# A nanobody against human TLR5

The target is a domain of human Toll-like receptor 5 (TLR5), the innate immune receptor for bacterial flagellin. The site combines several helical segments, the end of a strand and the neighbouring loops.

Target sequence: YKYDAYLCFSSKDFTWVQNALLKHLDTQYSDQNRFNLCFEERDFVPGENRIANIQDAIWNSRKIVCLVSRHFLRDGWCLEAFSYAQGRCLSDLNSALIMVVVGSLSQYQLMKHQSIRGFVQKQQYLRWPEDLQDVGWFLHKLSQQI

Starting nanobody: EVQLVESGGGLVQPGGSLRLSCAASGFTFSDYAMGWFRQAPGQEREFVALISWSGGSTDYSDSAKGRFTISRDNAKNTVYLQMNSLKPEDTGVYFCAAVTYIYDSSGTYDYWGQGTQVTVSS

In silico complex, binder last:
């Protein structure tokens, strides 16, 4: 694989993704970080079809991390990417799709979205912590799943 | 449009108390963590307190611990800072701020208020 993980997120969440995840996980942000990550704002080819870029990122990455926020759930491209990544996971022996819930989204609110409903019903997701003191523990847990 | 409006500042003697309020509008308040920052003349803006979107988790700067209490009322879209045992070094403009997801106390916040002046002097 070209990448350890593709981070799929709404562009409205990019500042948070950069400061909370990329600075701590991505080798291009620090040589002390562990993972070669892919994300749209840096790694997509300008002028290419957006669907083609998403599909290439999913197939060239060992893991797919979907950062499911309210912005993610309102973005048709993010939901399409989730559905496409699920199709890849069904063809693999191991799950490649890691779902991370971000923000004040209840299980009831998540269940309204057909694209993610299977993961939500099985409790197959991590939740970004509400407590600042748990962020380090969460990053460690996420790193173990990547 | 998003607005954060602070109130409750004023002049107080050392050892006194003030309660700051920040009224929020233009966004779903219960989706946001809320923070208080302060800026003294000639100084950089500094972190004071942070409260999670549910109110279940709080964090404080070293100078605020034990003297200040952050709280929120999601039914009223309001965050509060109760400041007790005030000192002259607490003087400054106090700002409330909002962020959707917490990652550190000094991080980038999505929205900022205009601030309310707190002056602690004899």
């Amino acid at each position: 694989y070209k990448y350890d993980a593709y981070l799929c997120f709404s562009s409205k969440d990019f500042t948070w993704v950069q400061n909370a995840l990329l600075k701590h996980l991505d080798t291009q942000y620090s040589d002390q970080n562990r993972f070669n990550l892919c994300f749209e704002e840096r790694d997509f080819v300008p002028g290419e079809n957006r669907i083609a870029n998403i599909q290439d990122a999913i197939w060239n990455s060992r893991k797919i991390v979907c950062l499911v926020s309210r912005h993610f759930l309102r973005d048709g491209w993010c939901l399409e990417a989730f559905s496409y990544a699920q199709g890849r996971c069904l063809s693999d022996l191991n799950s490649a799709l890691i779902m991370v819930v971000v923000g004040s989204l209840s299980q009831y609110q998540l269940m309204k979205h057909q694209s993610i409903r299977g993961f939500v019903q099985k409790q197959q997701y991590l939740r970004w912590p509400e407590d600042l003191q748990d962020v380090g523990w969460f990053l460690h847990k996420l790193s173990q799943q990547i | 449009e998003v607005q954060l409006v602070e109130s409750g500042g004023g002049l107080v003697q050392p050892g006194g108390s003030l309660r700051l309020s920040c009224a929020a509008s233009g966004f779903t308040f219960s989706d946001y963590a809320m923070g208080w920052f302060r800026q003294a003349p000639g100084q950089e803006r500094e972190f004071v307190a942070l409260i999670s979107w549910s109110g279940g988790s709080t964090d404080y700067s070293d100078s605020a611990k034990g003297r200040f209490t952050i709280s929120r009322d999601n039914a009223k879209n309001t965050v509060y800072l109760q400041m007790n045992s005030l000192k002259p070094e607490d003087t400054g403009v106090y700002f409330c701020a909002a962020v959707t997801y917490i990652y550190d106390s000094s991080g980038t916040y999505d929205y900022w208020g205009q601030g309310t002046q707190v002056t602690v002097s004899s």

All structures and binding outcomes here are computed predictions, not assay measurements. Residues are numbered sequentially along each chain, without an antibody numbering scheme. Each step mutates the template, meaning the best design so far.

## CDR2 at target Glu130, and the CDR3 loop

Step 1 is S54H+S105W. Binder Ser54 in CDR2 makes hydrogen bonds to target Glu130, one through the backbone, while Ser105 in CDR3 only grazes target Leu132. The pair seems to hurt predicted binding badly. No reliable pose emerges, so there are no new contacts to interpret. Either larger side chain may be hard to accommodate.

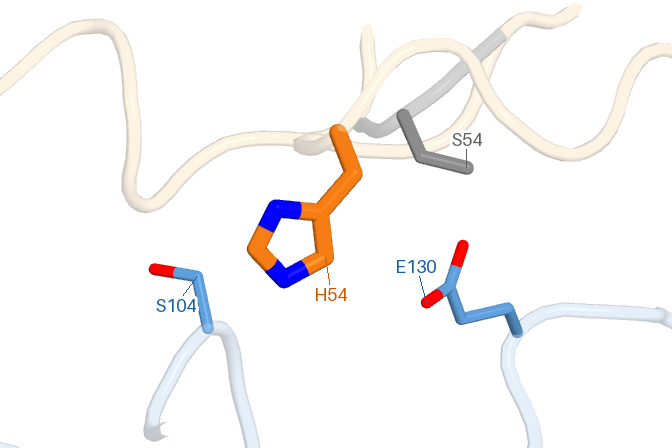
S54H beside target Ser104 and Glu130, with the old side chain gray, the new one orange and target residues blue. Only one of the repeated predictions is pictured each time, with dashes for its possible hydrogen bonds; only those that persist from model to model count as bonds in the text.

Step 2, S54R+T100E, replaces the same hydrogen-bonding serine along with binder Thr100, which has no lasting target contact. This variant is expected to bind more strongly and becomes the template. Arg54 forms a salt bridge with target Glu130. Glu100 forms another with target Arg70 and hydrogen-bonds to target His71. The new charge pairs plausibly outweigh the cost of placing Glu100 near the target's acidic Asp13.

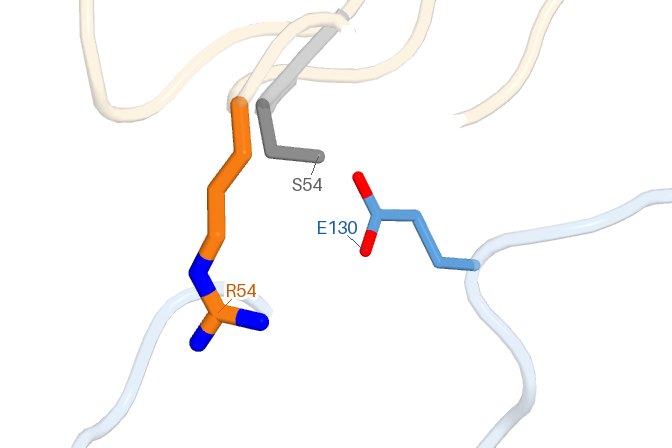
S54R beside target Glu130.

Step 3 is R54S+Y103L. Binder Arg54 pairs with target Glu130, and binder Tyr103 lies against target Trp16, Asn19 and Ala20, hydrogen-bonding to Asn19. The change seems to hurt in the prediction and is dropped. Ser54 hydrogen-bonds to Glu130, while Leu103, which has no hydroxyl, reaches only Trp16 and Ala20. Binder Glu100 also loses its bridge to target Arg70, so several lost polar contacts may share the blame.

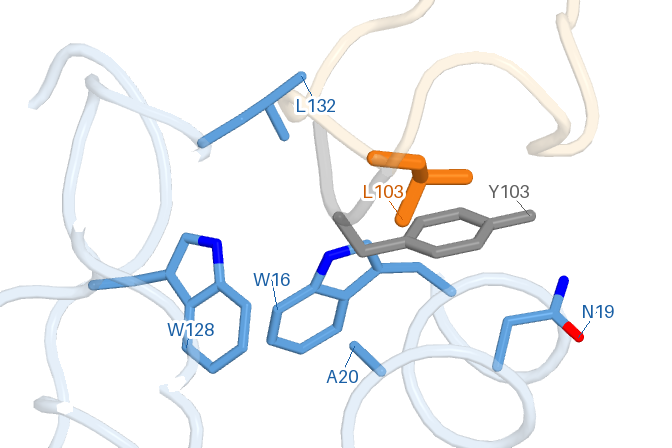
Y103L among target Trp16, Asn19, Ala20, Trp128 and Leu132.

Step 4, R54S+I102R, again replaces the salt-bridging arginine, along with binder Ile102, which touches target Leu132 and has a backbone hydrogen bond to target Trp128. The pair seems not to matter for predicted binding, and the template stays. Ser54 makes both its bonds to target Glu130. Arg102 keeps the isoleucine's contacts, probably because its long aliphatic stem can also rest on a leucine. The bridge from binder Glu100 to target Arg70 and contacts with target Thr15 and Asn19 disappear at no evident net cost.

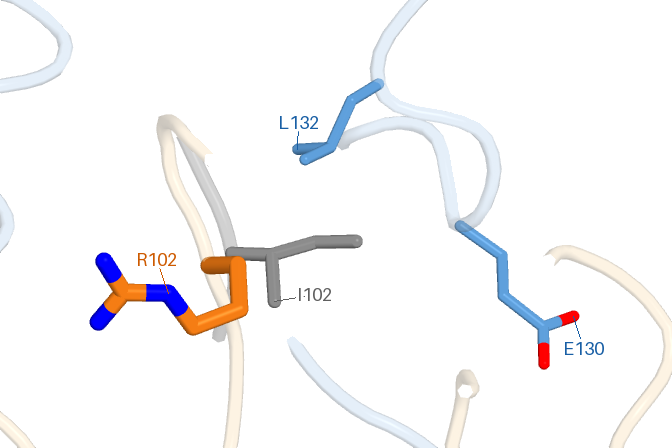
I102R beside target Glu130 and Leu132.

Step 5 is D104V, at a binder aspartate that only brushes target Leu132. The variant is predicted to bind far more weakly than the template and is discarded. It has no dependable pose, and so light a contact does not explain the result. The aspartate may support the shape of CDR3 in a way that a branched, hydrophobic valine cannot.

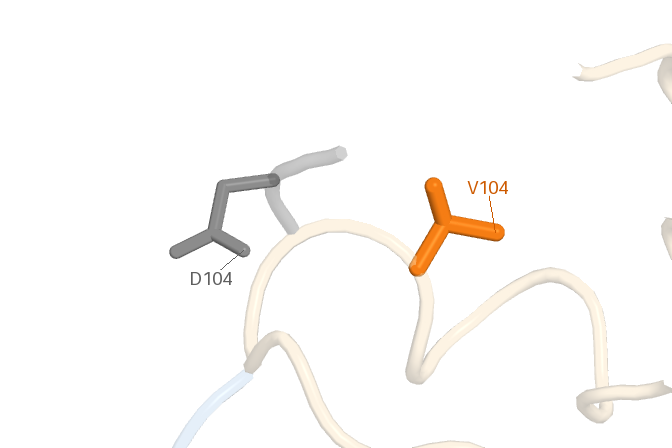
D104V with the old binder laid onto the new pose, where no target residue is near enough to draw.

## The rim: target Lys23, Arg70 and Ser104

Step 6 is R54S+G107E. Binder Arg54 bridges to target Glu130, and binder Gly107 has no stable partner. The change seems to help predicted binding and is carried forward. Ser54 hydrogen-bonds to Glu130, and Glu107 forms a salt bridge with target Lys23. Binder Phe47 now meets target Leu132, while binder Asp59 comes near the like-charged target Asp131. Both the new bridge and a shift in seating may contribute.

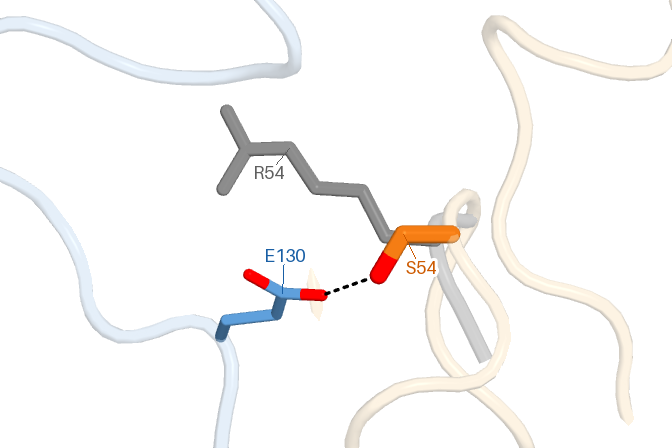
R54S beside target Glu130.

Step 7, W53K, replaces the binder tryptophan lying across target Gly103, Ser104 and Glu130. It probably hurts predicted binding, so Trp53 stays. Lys53 hydrogen-bonds to Ser104 and pairs with Glu130, but contact with Gly103 goes, and binder Asp31 lets go of target Arg70 and Ser104. A broad ring may cover this glycine-containing loop better than a thin, flexible chain.

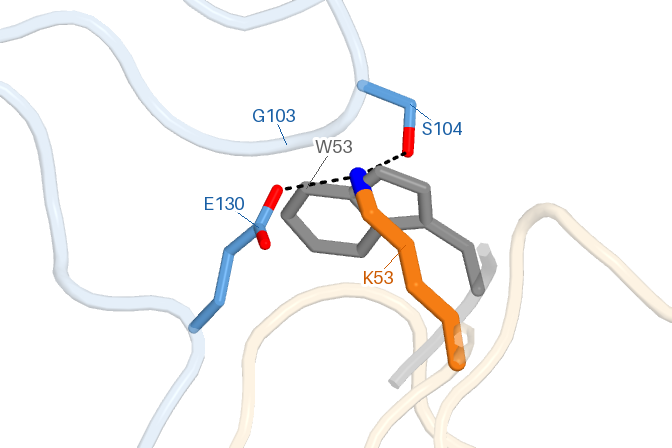
W53K with target Gly103, Ser104 and Glu130.

Step 8 is E100S+E107G. Binder Glu100 engages target Arg70 and His71, and binder Glu107 pairs with target Lys23. The variant is expected to bind far more weakly than the template and is set aside. Neither new residue holds a target contact. Losing two salt bridges at once is the likely cause, though this step cannot separate them.

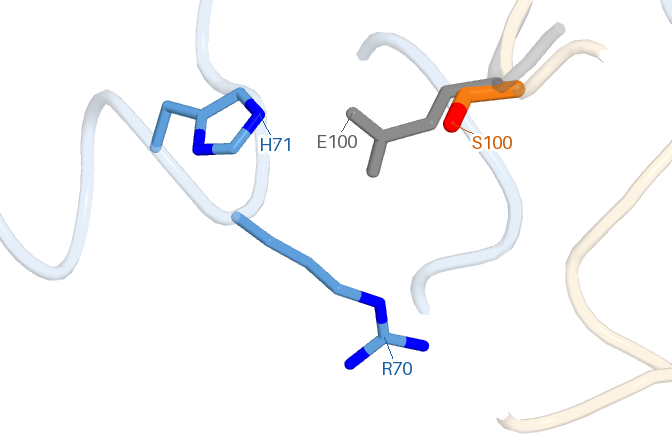
E100S beside target Arg70 and His71.

Step 9 is D31E+E107G. Binder Asp31 in CDR1 bridges to target Arg70 and hydrogen-bonds to target Ser104, while Glu107 holds target Lys23. The change seems to do nothing to modelled binding, and the template stands. The longer Glu31 keeps Arg70 but loses Ser104, and Gly107 makes no lasting contact. Binder Ser54 and Tyr103 regain hydrogen bonds. The Lys23 bridge thus looks dispensable, which suggests that Glu100 is the larger loss in step 8.

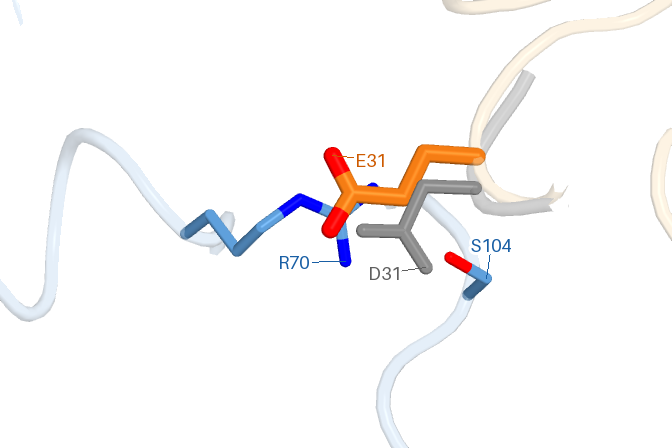
D31E beside target Arg70 and Ser104.

## CDR3 between target Trp16 and Leu132

Step 10 is Y101F+E107G. Binder Tyr101 sits among target Asp13, Trp16, Ser69, Val102 and Gly103, hydrogen-bonding to Asp13, and Glu107 still pairs with target Lys23. The pair seems to help predicted binding and enters the template. Phe101 gives up Asp13 and adds target His71, and the Lys23 bridge goes. Binder Glu100 settles against target Arg70, and binder Tyr103 against target Trp16. Closer packing may account for the gain, but neither mutation is tested alone.

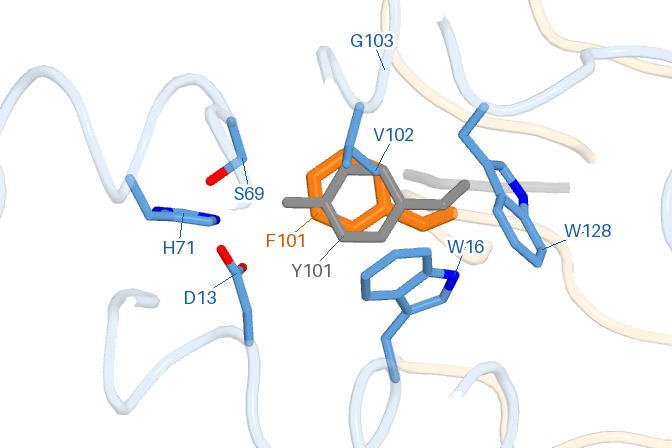
Y101F among target Asp13, Trp16, Ser69, His71, Val102, Gly103 and Trp128.

Step 11 is F101Y+T108Q. Binder Phe101 fills that pocket beside target Trp16, and binder Thr108 skims target Thr15. Predicted binding is on par with the template, which is retained. Tyr101 restores the bond to target Asp13, while Gln108 only grazes target Thr15 and Asn19. The ring apparently matters more here than its hydroxyl.

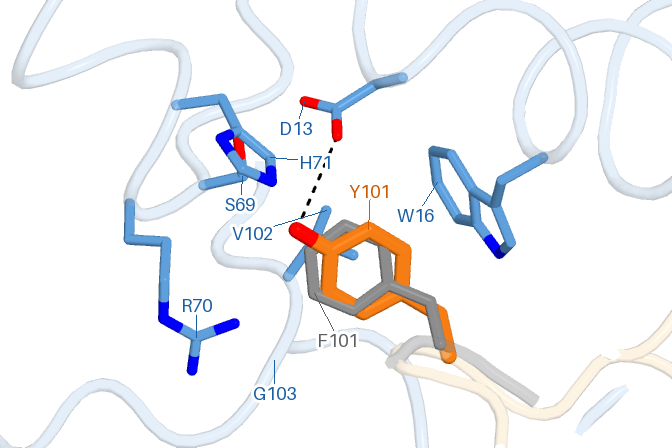
F101Y among target Asp13, Trp16, Ser69, Arg70, His71, Val102 and Gly103.

Step 12, F101Y+I102T, changes the same pocket residue together with binder Ile102, which contacts target Trp128 and Leu132. The change seems to help in the prediction, and both mutations are kept. Tyr101 bonds to and rests against target Asp13, and Thr102 preserves the isoleucine's contacts. Comparison with step 11 points toward the smaller, more polar threonine, although its contacts do not show why.

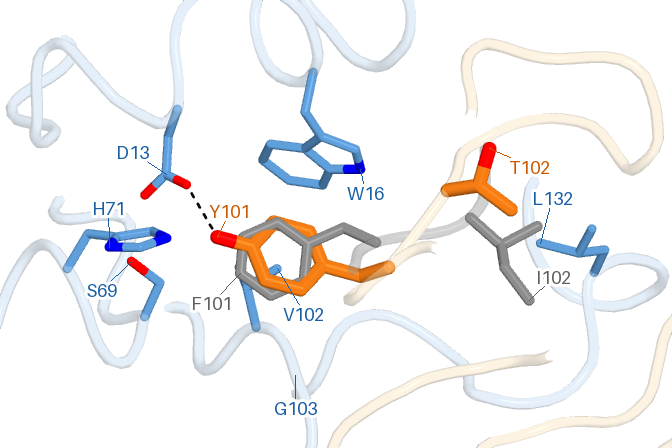
F101Y+I102T with target Asp13, Trp16, Ser69, His71, Val102, Gly103 and Leu132.

## CDR1 and the target loop around Pro129

Step 13 is A33R+T102I. Binder Ala33 has no consistent target contact, while binder Thr102 touches target Leu132 and makes the backbone bond to target Trp128. The pair seems to hurt predicted binding and is dropped. Arg33 hydrogen-bonds to the backbone of target Pro129 and Glu130 and lies against Glu130 and Leu132, but Ile102 lacks the Trp128 bond. That loss or the added positive charge could be responsible.

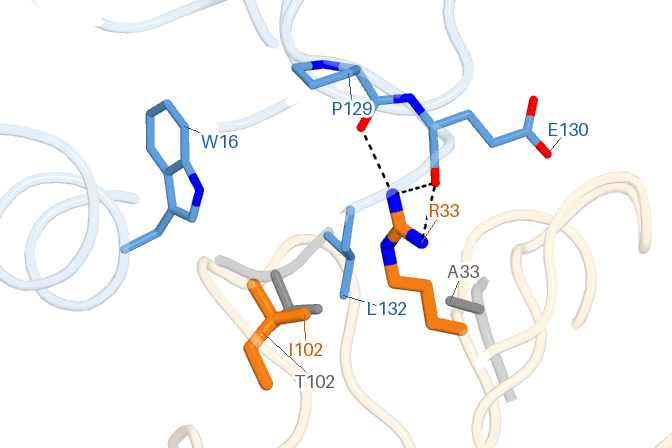
A33R+T102I with target Trp16, Pro129, Glu130 and Leu132.

Step 14 is A33Y alone, at the same unengaged alanine. The variant is predicted to bind more strongly and becomes the template. Tyr33 hydrogen-bonds to the backbone of target Pro129 and Glu130 and rests on Glu130 and Leu132, although binder Glu100 loses its bond to target His71. Tyrosine likely fills space that alanine leaves empty. Arginine reaches the same partners, but the second mutation in step 13 prevents a clean comparison.

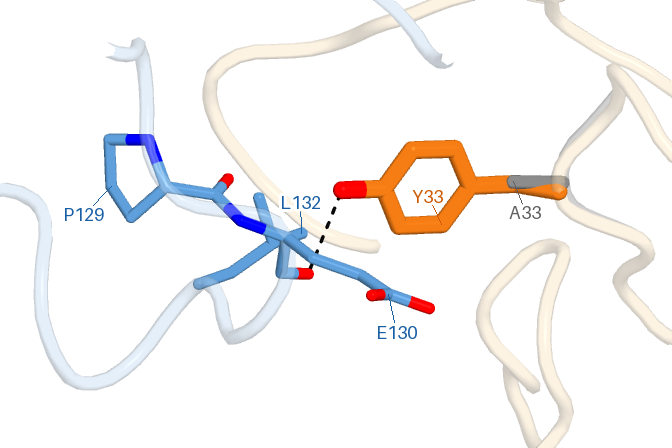
A33Y beside target Pro129, Glu130 and Leu132.

## The whole interface

The best design is A33Y+T100E+I102T relative to the start. It has a confidently modelled interface and is predicted to bind far better than the starting nanobody.

Final sequence: EVQLVESGGGLVQPGGSLRLSCAASGFTFSDYYMGWFRQAPGQEREFVALISWSGGSTDYSDSAKGRFTISRDNAKNTVYLQMNSLKPEDTGVYFCAAVEYTYDSSGTYDYWGQGTQVTVSS

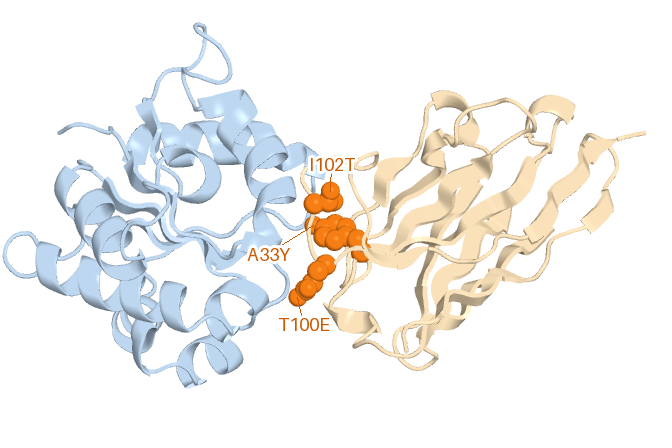
The final complex, with the target pale blue, the binder pale orange and side chains that differ from the start as orange spheres.

The predictions favor acidic residues at binder positions 31 and 100 facing target Arg70, and an aromatic ring at 101 beside target Trp16. Along the target stretch from Trp128 to Leu132, they favor binder Tyr33 and Thr102, which combine backbone hydrogen bonds with packing. In CDR2, serines 52, 54 and 57 bond to target Glu130 and Asp131, and Trp53 covers target Gly103 and Ser104.

On the binder, the predictions argue against valine in place of Asp104, and probably against lysine in place of Trp53. They also disfavor S54H+S105W, R54S+Y103L, E100S+E107G and A33R+T102I, although in those cases the evidence applies to the pair and not to either mutation alone.